# Changing a nanobody against a Sphingomonas DUF6894 family protein

The surface this nanobody covers includes a helix, the neighboring strands and an acidic loop, with nonpolar side chains lying among the charged ones. It belongs to a DUF6894 family protein from Sphingomonas, of which the sequence here may be a single domain. All structures and outcomes below are computed predictions, and none comes from a laboratory measurement.

Target sequence: MQRYFVNLTEHGLRITDDDGFLASGLEAARQMAVAGAREMMAADIVNGKLCLSTLIEILDENRIVLDRARFKDLIHVSGG

Starting nanobody (VHH): QVQLQESGGGLVQAGGSLRLSCAASGQTSGIRTMGWFRQAPGKEREFVALISWSRGSTYYADSVQGRFTISRDNAETTVYLQMNSLKPEDTAVYYCAAAFFGVSPKSRRGLYWGQGTQVTVSS

Modelled complex:
Amino acid sequence: MQRYFVNLTEHGLRITDDDGFLASGLEAARQMAVAGAREMMAADIVNGKLCLSTLIEILDENRIVLDRARFKDLIHVSGG
Amino acid sequence: QVQLQESGGGLVQAGGSLRLSCAASGQTSGIRTMGWFRQAPGKEREFVALISWSRGSTYYADSVQGRFTISRDNAETTVYLQMNSLKPEDTAVYYCAAAFFGVSPKSRRGLYWGQGTQVTVSS
Repeated sequence: MQRYFVNLTEHGLRITDDDGFLASGLEAARQMAVAGAREMMAADIVNGKLCLSTLIEILDENRIVLDRARFKDLIHVSGG
Repeated sequence: QVQLQESGGGLVQAGGSLRLSCAASGQTSGIRTMGWFRQAPGKEREFVALISWSRGSTYYADSVQGRFTISRDNAETTVYLQMNSLKPEDTAVYYCAAAFFGVSPKSRRGLYWGQGTQVTVSS
């Protein structure tokens, strides 16, 4: 188990993850971060909004960025 | 999906105590933070307490500091709110909340809400 952090950036404002979480590796940490991002998008949609440019960053225990994803990369949007 | 079920609300006299519970079910893996908000009639829903899952860091609203204690059950994805020295102004519907991101009492980003439980404190 290793400690990972997930930071968010939305409209230039960074929200840092001070506590982090334990996962067995980067792939497990990514799945947790993706699940969180999708839950957040679902809550946003209930309130009539969605910001597809929101950025998540997964960091290791030394605060080194291991991966990045935007909300738009985590869902499929069709129509419109 | 995650579902949050509150319990433990009720009627209590001022100075008394209640303990609220909130059990999370469904897709609970990855929950980072759980806590409590409350809403009195005619008011906005307000922050009460949060606890982070990894380090157990706790955060309280000034109005409840020293009277309320948030805790968790590591095995069951359950959070508790022990409410002591209750006052009539604590009367509200108390909502359990969960988030898949870190603790942020000022940010409502990604909060998932329960149905609420009524707490009524009589004078």

Residues are numbered sequentially along each chain, without an antibody numbering scheme. At the start, the binder's CDR1 and CDR2 loops sit around the target's acidic loop, while CDR3 reaches the helix and strands. Each variant is made from the best design so far and compared with it.

## 1. What does R to H at position 32, in CDR1, do?

Result: The change is predicted to be harmless, with no real gain. Binder R32 forms a salt bridge with target D17, hydrogen-bonds to the backbone of G20 and rests against F21. Histidine gives these up but lies against D17 and hydrogen-bonds to it, which may be enough to hold this part of the loop. The starting design remains the best so far.

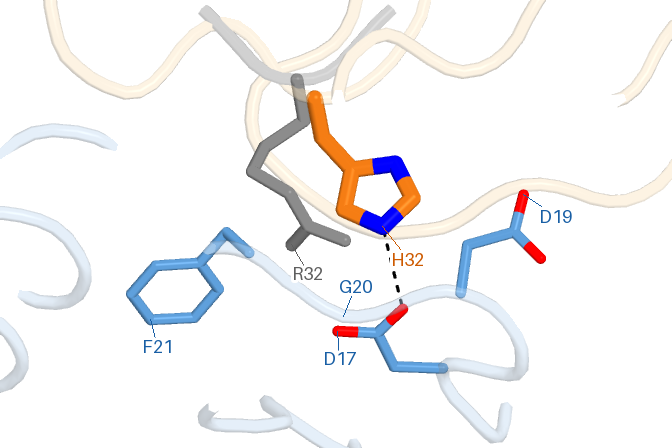
R to H at position 32, with the old side chain in gray, the new one in orange and target D17, D19, G20 and F21 in blue. Each close-up shows one of several predicted models, with close polar atoms joined by dashes; the description keeps to bonds found in a majority of the models.

## 2. How does R to Y at position 55, in CDR2, fare?

Result: This variant underperforms in silico and is dropped. Binder R55 lies against target D19 and hydrogen-bonds to its backbone, although it also sits near the like charge of target R3. Tyrosine would remove that repulsion, yet the variant has no reliable modelled pose, so its contacts cannot be read. Arginine's hold on the acidic loop may outweigh the cost of its positive neighbor.

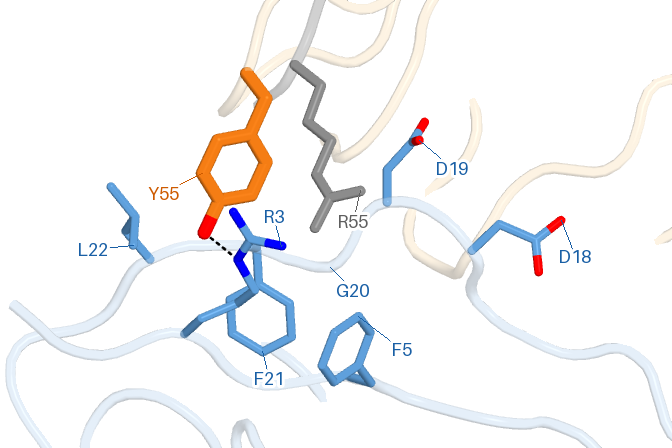
R to Y at position 55, shown with target R3, D18, D19 and nearby residues.

## 3. What follows from R to K at position 55 with F to H at position 100?

Result: The pair is predicted to bind worse and is not kept. Lysine preserves the charge of binder R55 near target D19 but offers fewer hydrogen-bond donors. In CDR3, histidine puts a smaller, more polar ring where binder F100 rests against E39 of the target helix. The complex cannot be modelled with confidence, and either change could be responsible.

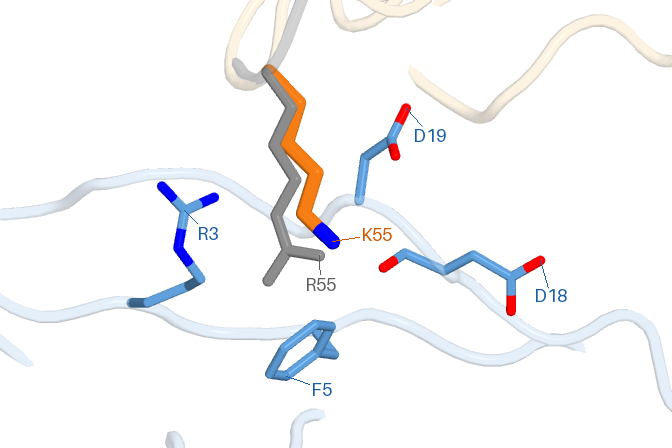
R to K at position 55, with the variant laid onto the earlier design's pose beside target R3, F5, D18 and D19.

## 4. What about F to K at position 100 with G to S at position 110?

Result: By the score, this variant is about level with the starting design, which stays in place. Binder K100 lies along target E39 as phenylalanine did and adds a salt bridge to it. Position 110, also in CDR3, only grazes target M40 with either residue. Elsewhere, binder R32 loses its hydrogen bond to the backbone of target G20, so gains and losses may cancel.

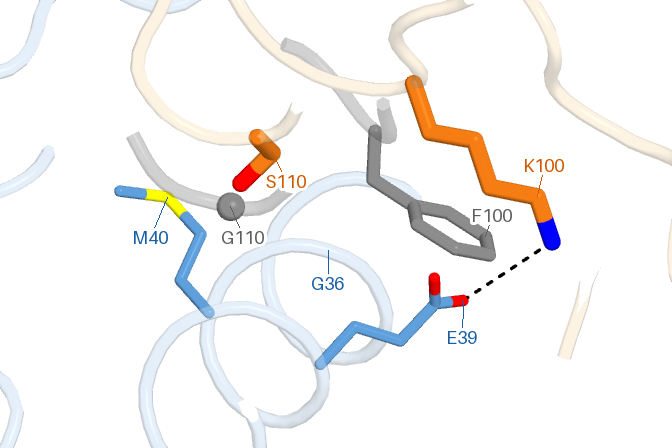
F to K at position 100 and G to S at position 110, near target G36, E39 and M40.

## 5. How does the complex respond to R to Y at position 109, in CDR3?

Result: The change is predicted to destabilize the complex and is discarded. Binder R109 forms salt bridges with target E10 on a strand and D44 on the helix, while touching I15 and M40. The tyrosine variant yields no dependable pose. A neutral ring cannot form salt bridges, so lost charge pairing is a plausible cause.

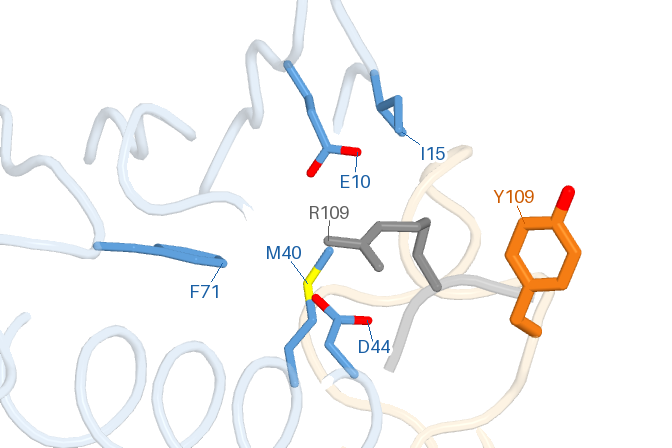
R to Y at position 109, with the variant laid onto the earlier design's pose among target E10, I15, M40, D44 and F71.

## 6. What comes of S to Y at position 52, in CDR2?

Result: This variant outperforms the starting design in silico by a wide margin and becomes the best design so far. Binder S52 touches target D19 and hydrogen-bonds to it, whereas tyrosine keeps only the packing. Nearby, the backbone of binder S54 gains a hydrogen bond to D19, and binder S57 loses its own. CDR2 may settle more favorably around the aspartate, but this exchange does not readily explain so large a gain.

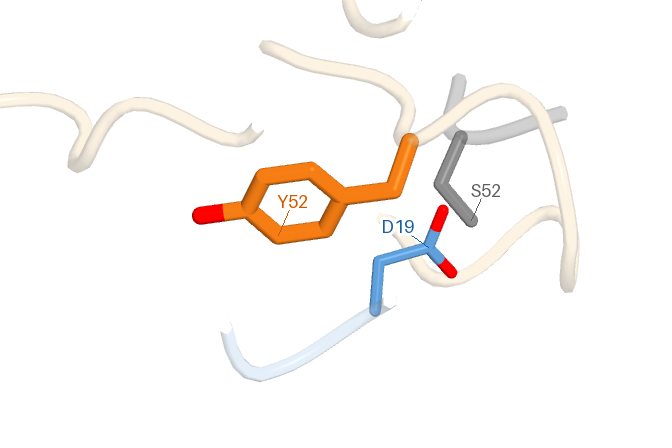
S to Y at position 52, next to target D19.

## 7. What is the effect of L to N at position 111, in CDR3?

Result: It is predicted to be very harmful, so leucine stays. Binder L111 only brushes A43 and N47 on the target helix, and asparagine still brushes A43. Such a small difference in contacts does not account for the outcome. Leucine might help support the shape of CDR3 in a way that a polar amide cannot.

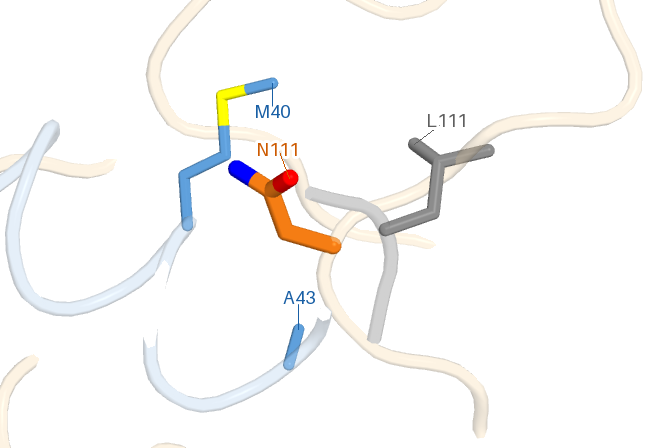
L to N at position 111, near target M40 and A43.

## 8. How do G to L at position 30 and S to F at position 54 fare together?

Result: The variant is far inferior by the score, and neither change is kept. In CDR1, binder G30 has no consistent contact with the target, while leucine reaches A35 and E39. In CDR2, binder F54 presses against target R3, D19 and L22 and keeps the backbone hydrogen bond to D19, but loses serine's hydrogen bond to R3. The added contact brings no predicted benefit, though this variant alone cannot separate the two changes.

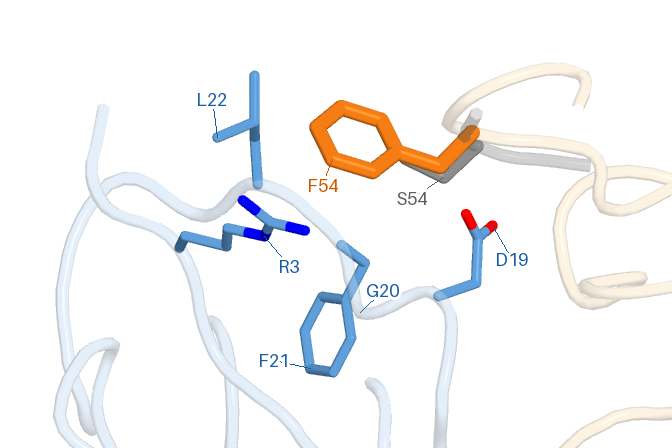
S to F at position 54, shown with target R3, D19, G20, F21 and L22.

## 9. What happens with S to G at position 54?

Result: The nanobody is predicted to bind much worse, and the change is set aside. Binder S54 hydrogen-bonds to target R3 and, through its backbone, to D19. With glycine, the binder's placement is too uncertain to describe. Removing the hydroxyl rules out a side-chain bond to R3, and the added flexibility may also loosen CDR2.

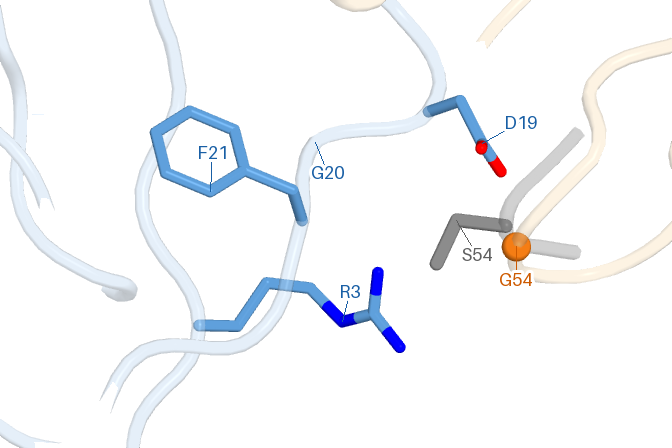
S to G at position 54, near target R3, D19, G20 and F21.

## 10. What does S to F at position 54 do alone?

Result: It is predicted to destabilize the complex greatly, so serine is retained. As in variant 8, the ring meets target R3, D19 and L22, and the backbone bond to D19 survives while the hydrogen bond to R3 disappears. This change is therefore enough for a large loss without leucine at binder position 30. Glycine and phenylalanine differ widely in size but both lack a hydroxyl, which suggests that serine's bond to R3 matters.

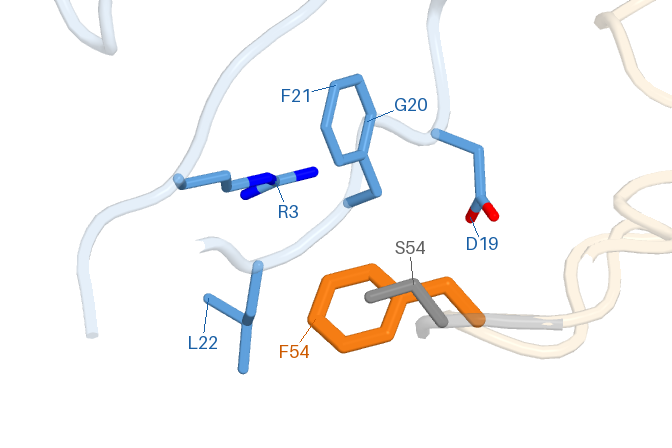
S to F at position 54 as a single change, beside target R3, D19 and L22.

## 11. What follows from F to L at position 101 with G to P at position 102?

Result: The pair is predicted to be helpful and joins Y52 in the best design so far. Binder F101, in CDR3, occupies a nonpolar patch between the target's strands and helix, formed by V6, L8, G36, A37, M40 and I56. Leucine keeps L8, G36, A37 and M40, gives up V6 and I56, and reaches F71.

Binder G102 only skims target T16 and D17, whereas proline sits against L8 and D17. Leucine may fit the patch more comfortably, and proline may stiffen the loop while adding contact. Neither is tested alone, so the credit belongs to the pair.

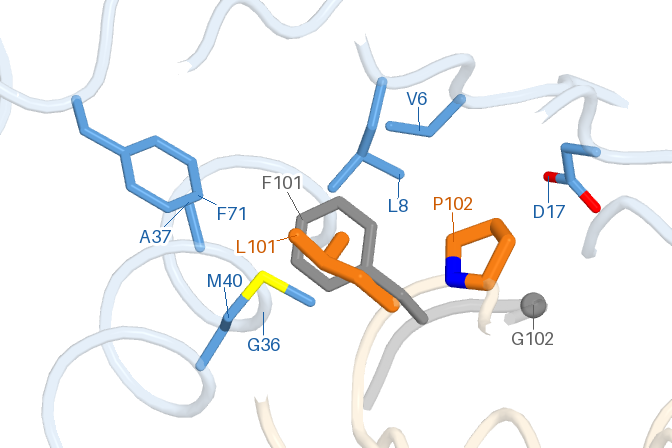
F to L at position 101 and G to P at position 102, among target V6, L8, D17, G36, A37, M40 and F71.

## 12. How does F to N at position 100 compare?

Result: This variant underperforms badly in silico and is dropped. Both residues touch G36 and E39 on the target helix, but elsewhere binder L101 loses contact with target F71, and binder R32 no longer rests against target G20. Asparagine may be too short to seat CDR3 well. That would fit variant 4, where the longer lysine is tolerated, although in a different background and alongside another change.

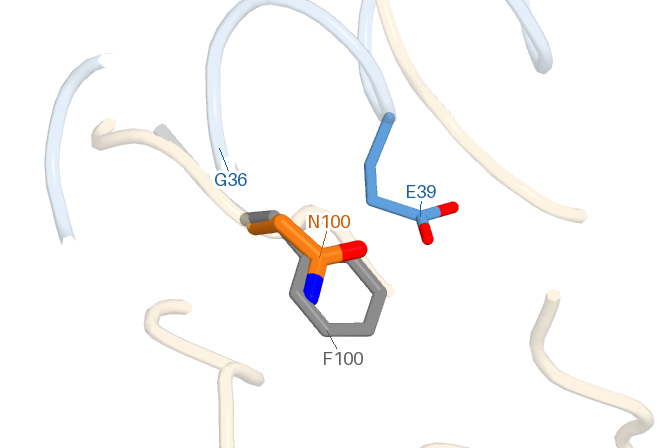
F to N at position 100, against target G36 and E39.

## 13. What comes of R to H at position 32 with R to G at position 55?

Result: Together they are predicted to be harmful, and both arginines stay. Binder H32 again trades the salt bridge to target D17 for a hydrogen bond and lets go of G20 and F21. Binder G55 keeps a backbone hydrogen bond to target D19 but loses arginine's packing against R3 and D19.

CDR2 also rearranges: the backbones of binder G56 and S57 bond to target D19, while binder S54 switches from D19 to the backbone of target G20. Since histidine is harmless in variant 1, suspicion falls on position 55, but that change is not isolated here.

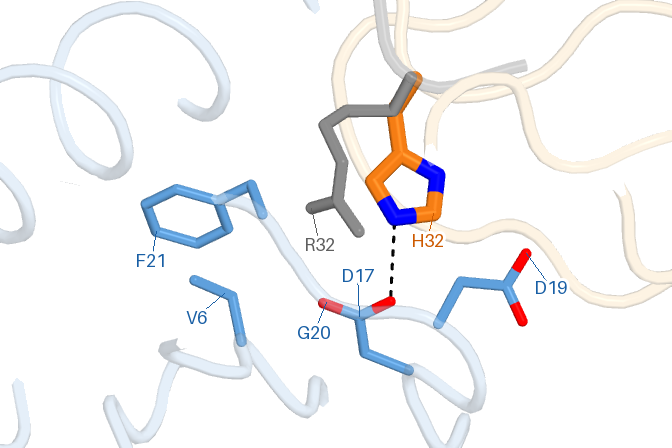
R to H at position 32, shown with target V6, D17, D19, G20 and F21.

## 14. What does Y to S at position 52 do at this stage?

Result: The return to serine is superior by the score and is carried forward. Binder S52 keeps contact with target D19 and restores the hydrogen bond that tyrosine lacks. This reverses the preference seen in variant 6, and the design now carries L101 and P102. The better residue at position 52 thus seems to depend on the rest of the binder, and the hydrogen bond alone cannot explain both outcomes.

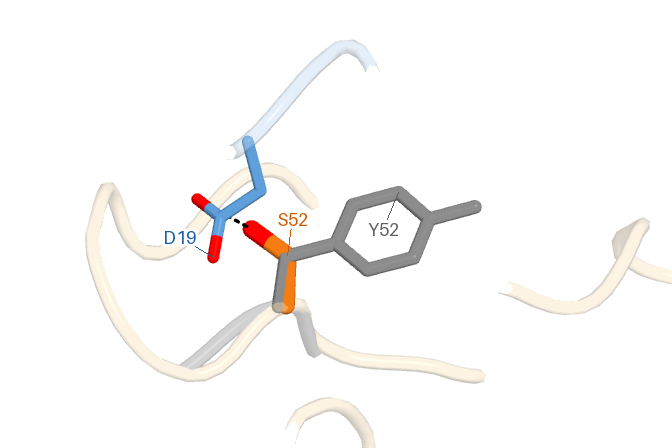
Y to S at position 52, next to target D19.

## 15. How do R to N at position 32 and F to H at position 100 fare together?

Result: This variant is predicted to bind far worse and is not kept. Binder N32 loses the links to target D17 and G20 and only grazes F21. Binder H100 still meets target E39 but no longer G36.

Binder S54 and R55 lose their backbone bonds to target D19, and R55 also loses its bond to the backbone of target D18. New contacts, including binder Y59 with target D19 and binder V103 with target D17, apparently do not compensate. The loss cannot be assigned to one change.

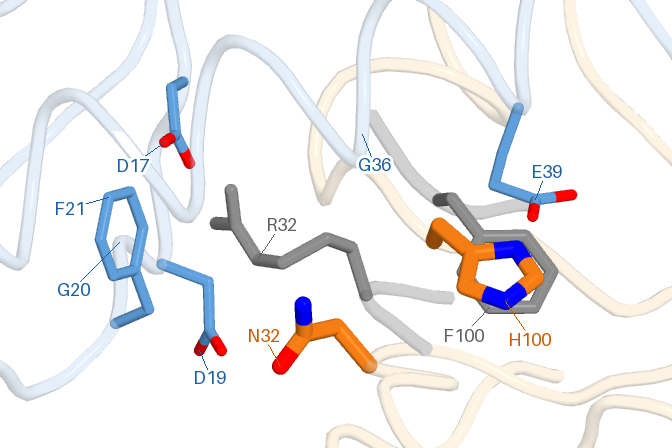
R to N at position 32 and F to H at position 100, near target D17, D19, G20, F21, G36 and E39.

## 16. What is the effect of R to Q at position 32?

Result: The change is predicted to be strongly destabilizing, so arginine is retained. Binder Q32 makes only glancing contact with target F21 and M32, losing the salt bridge to D17 and the bond to G20. Binder S52, S54 and R55 lose hydrogen bonds to target D19, while binder Y59 gains one. Histidine keeps hold of D17 and both amides do not, which suggests that this contact helps position the binder on the acidic loop.

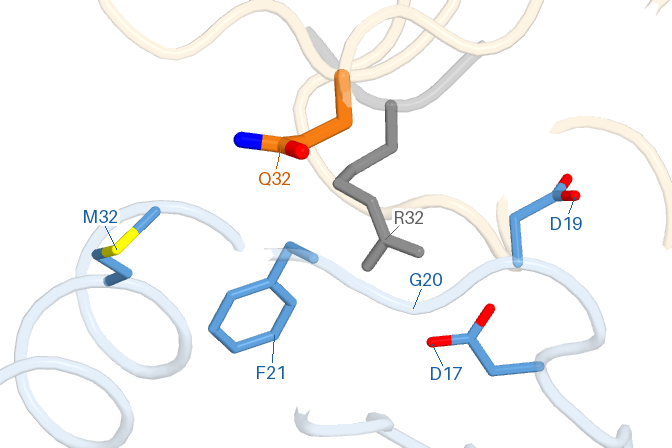
R to Q at position 32, shown with target D17, D19, G20, F21 and M32.

## What does this target want from a binder?

The best design overall is variant 14, which is predicted to bind far better than the starting nanobody and has a confidently modelled interface. It differs from the start only by F to L at position 101 and G to P at position 102.

Final sequence: QVQLQESGGGLVQAGGSLRLSCAASGQTSGIRTMGWFRQAPGKEREFVALISWSRGSTYYADSVQGRFTISRDNAETTVYLQMNSLKPEDTAVYYCAAAFLPVSPKSRRGLYWGQGTQVTVSS

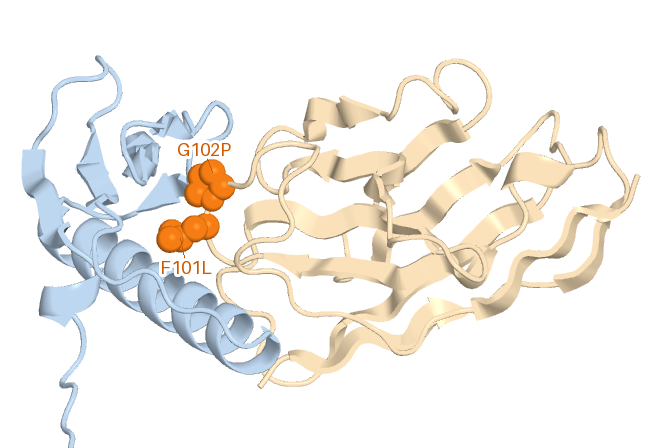
The whole final complex, with the target in pale blue, the binder in pale orange and the side chains that differ from the start as orange spheres.

At the target's acidic loop, the predictions favor polar partners. Binder position 32 should engage target D17, as arginine does and, in the starting background, histidine. Serine at binder position 54 supplies a hydrogen bond to target R3, and arginine at 55 lies along target D19. Serine at binder position 52 is favored alongside L101 and P102, although tyrosine is favored without them.

Across the helix and strands, the predictions favor the binder's leucine and proline pair at 101 and 102, covering the nonpolar patch around target L8 and M40. They also favor a large or long side chain at binder position 100 against target E39, arginine at 109 between target E10 and D44, and leucine at 111 despite its light contact.

The predictions argue against glutamine at binder position 32, glycine or phenylalanine at 54, tyrosine at 55 or 109, and asparagine at 100 or 111. Above all, they favor keeping the polar links to target R3, D17, E10 and D44 while refining the fit to the nonpolar patch.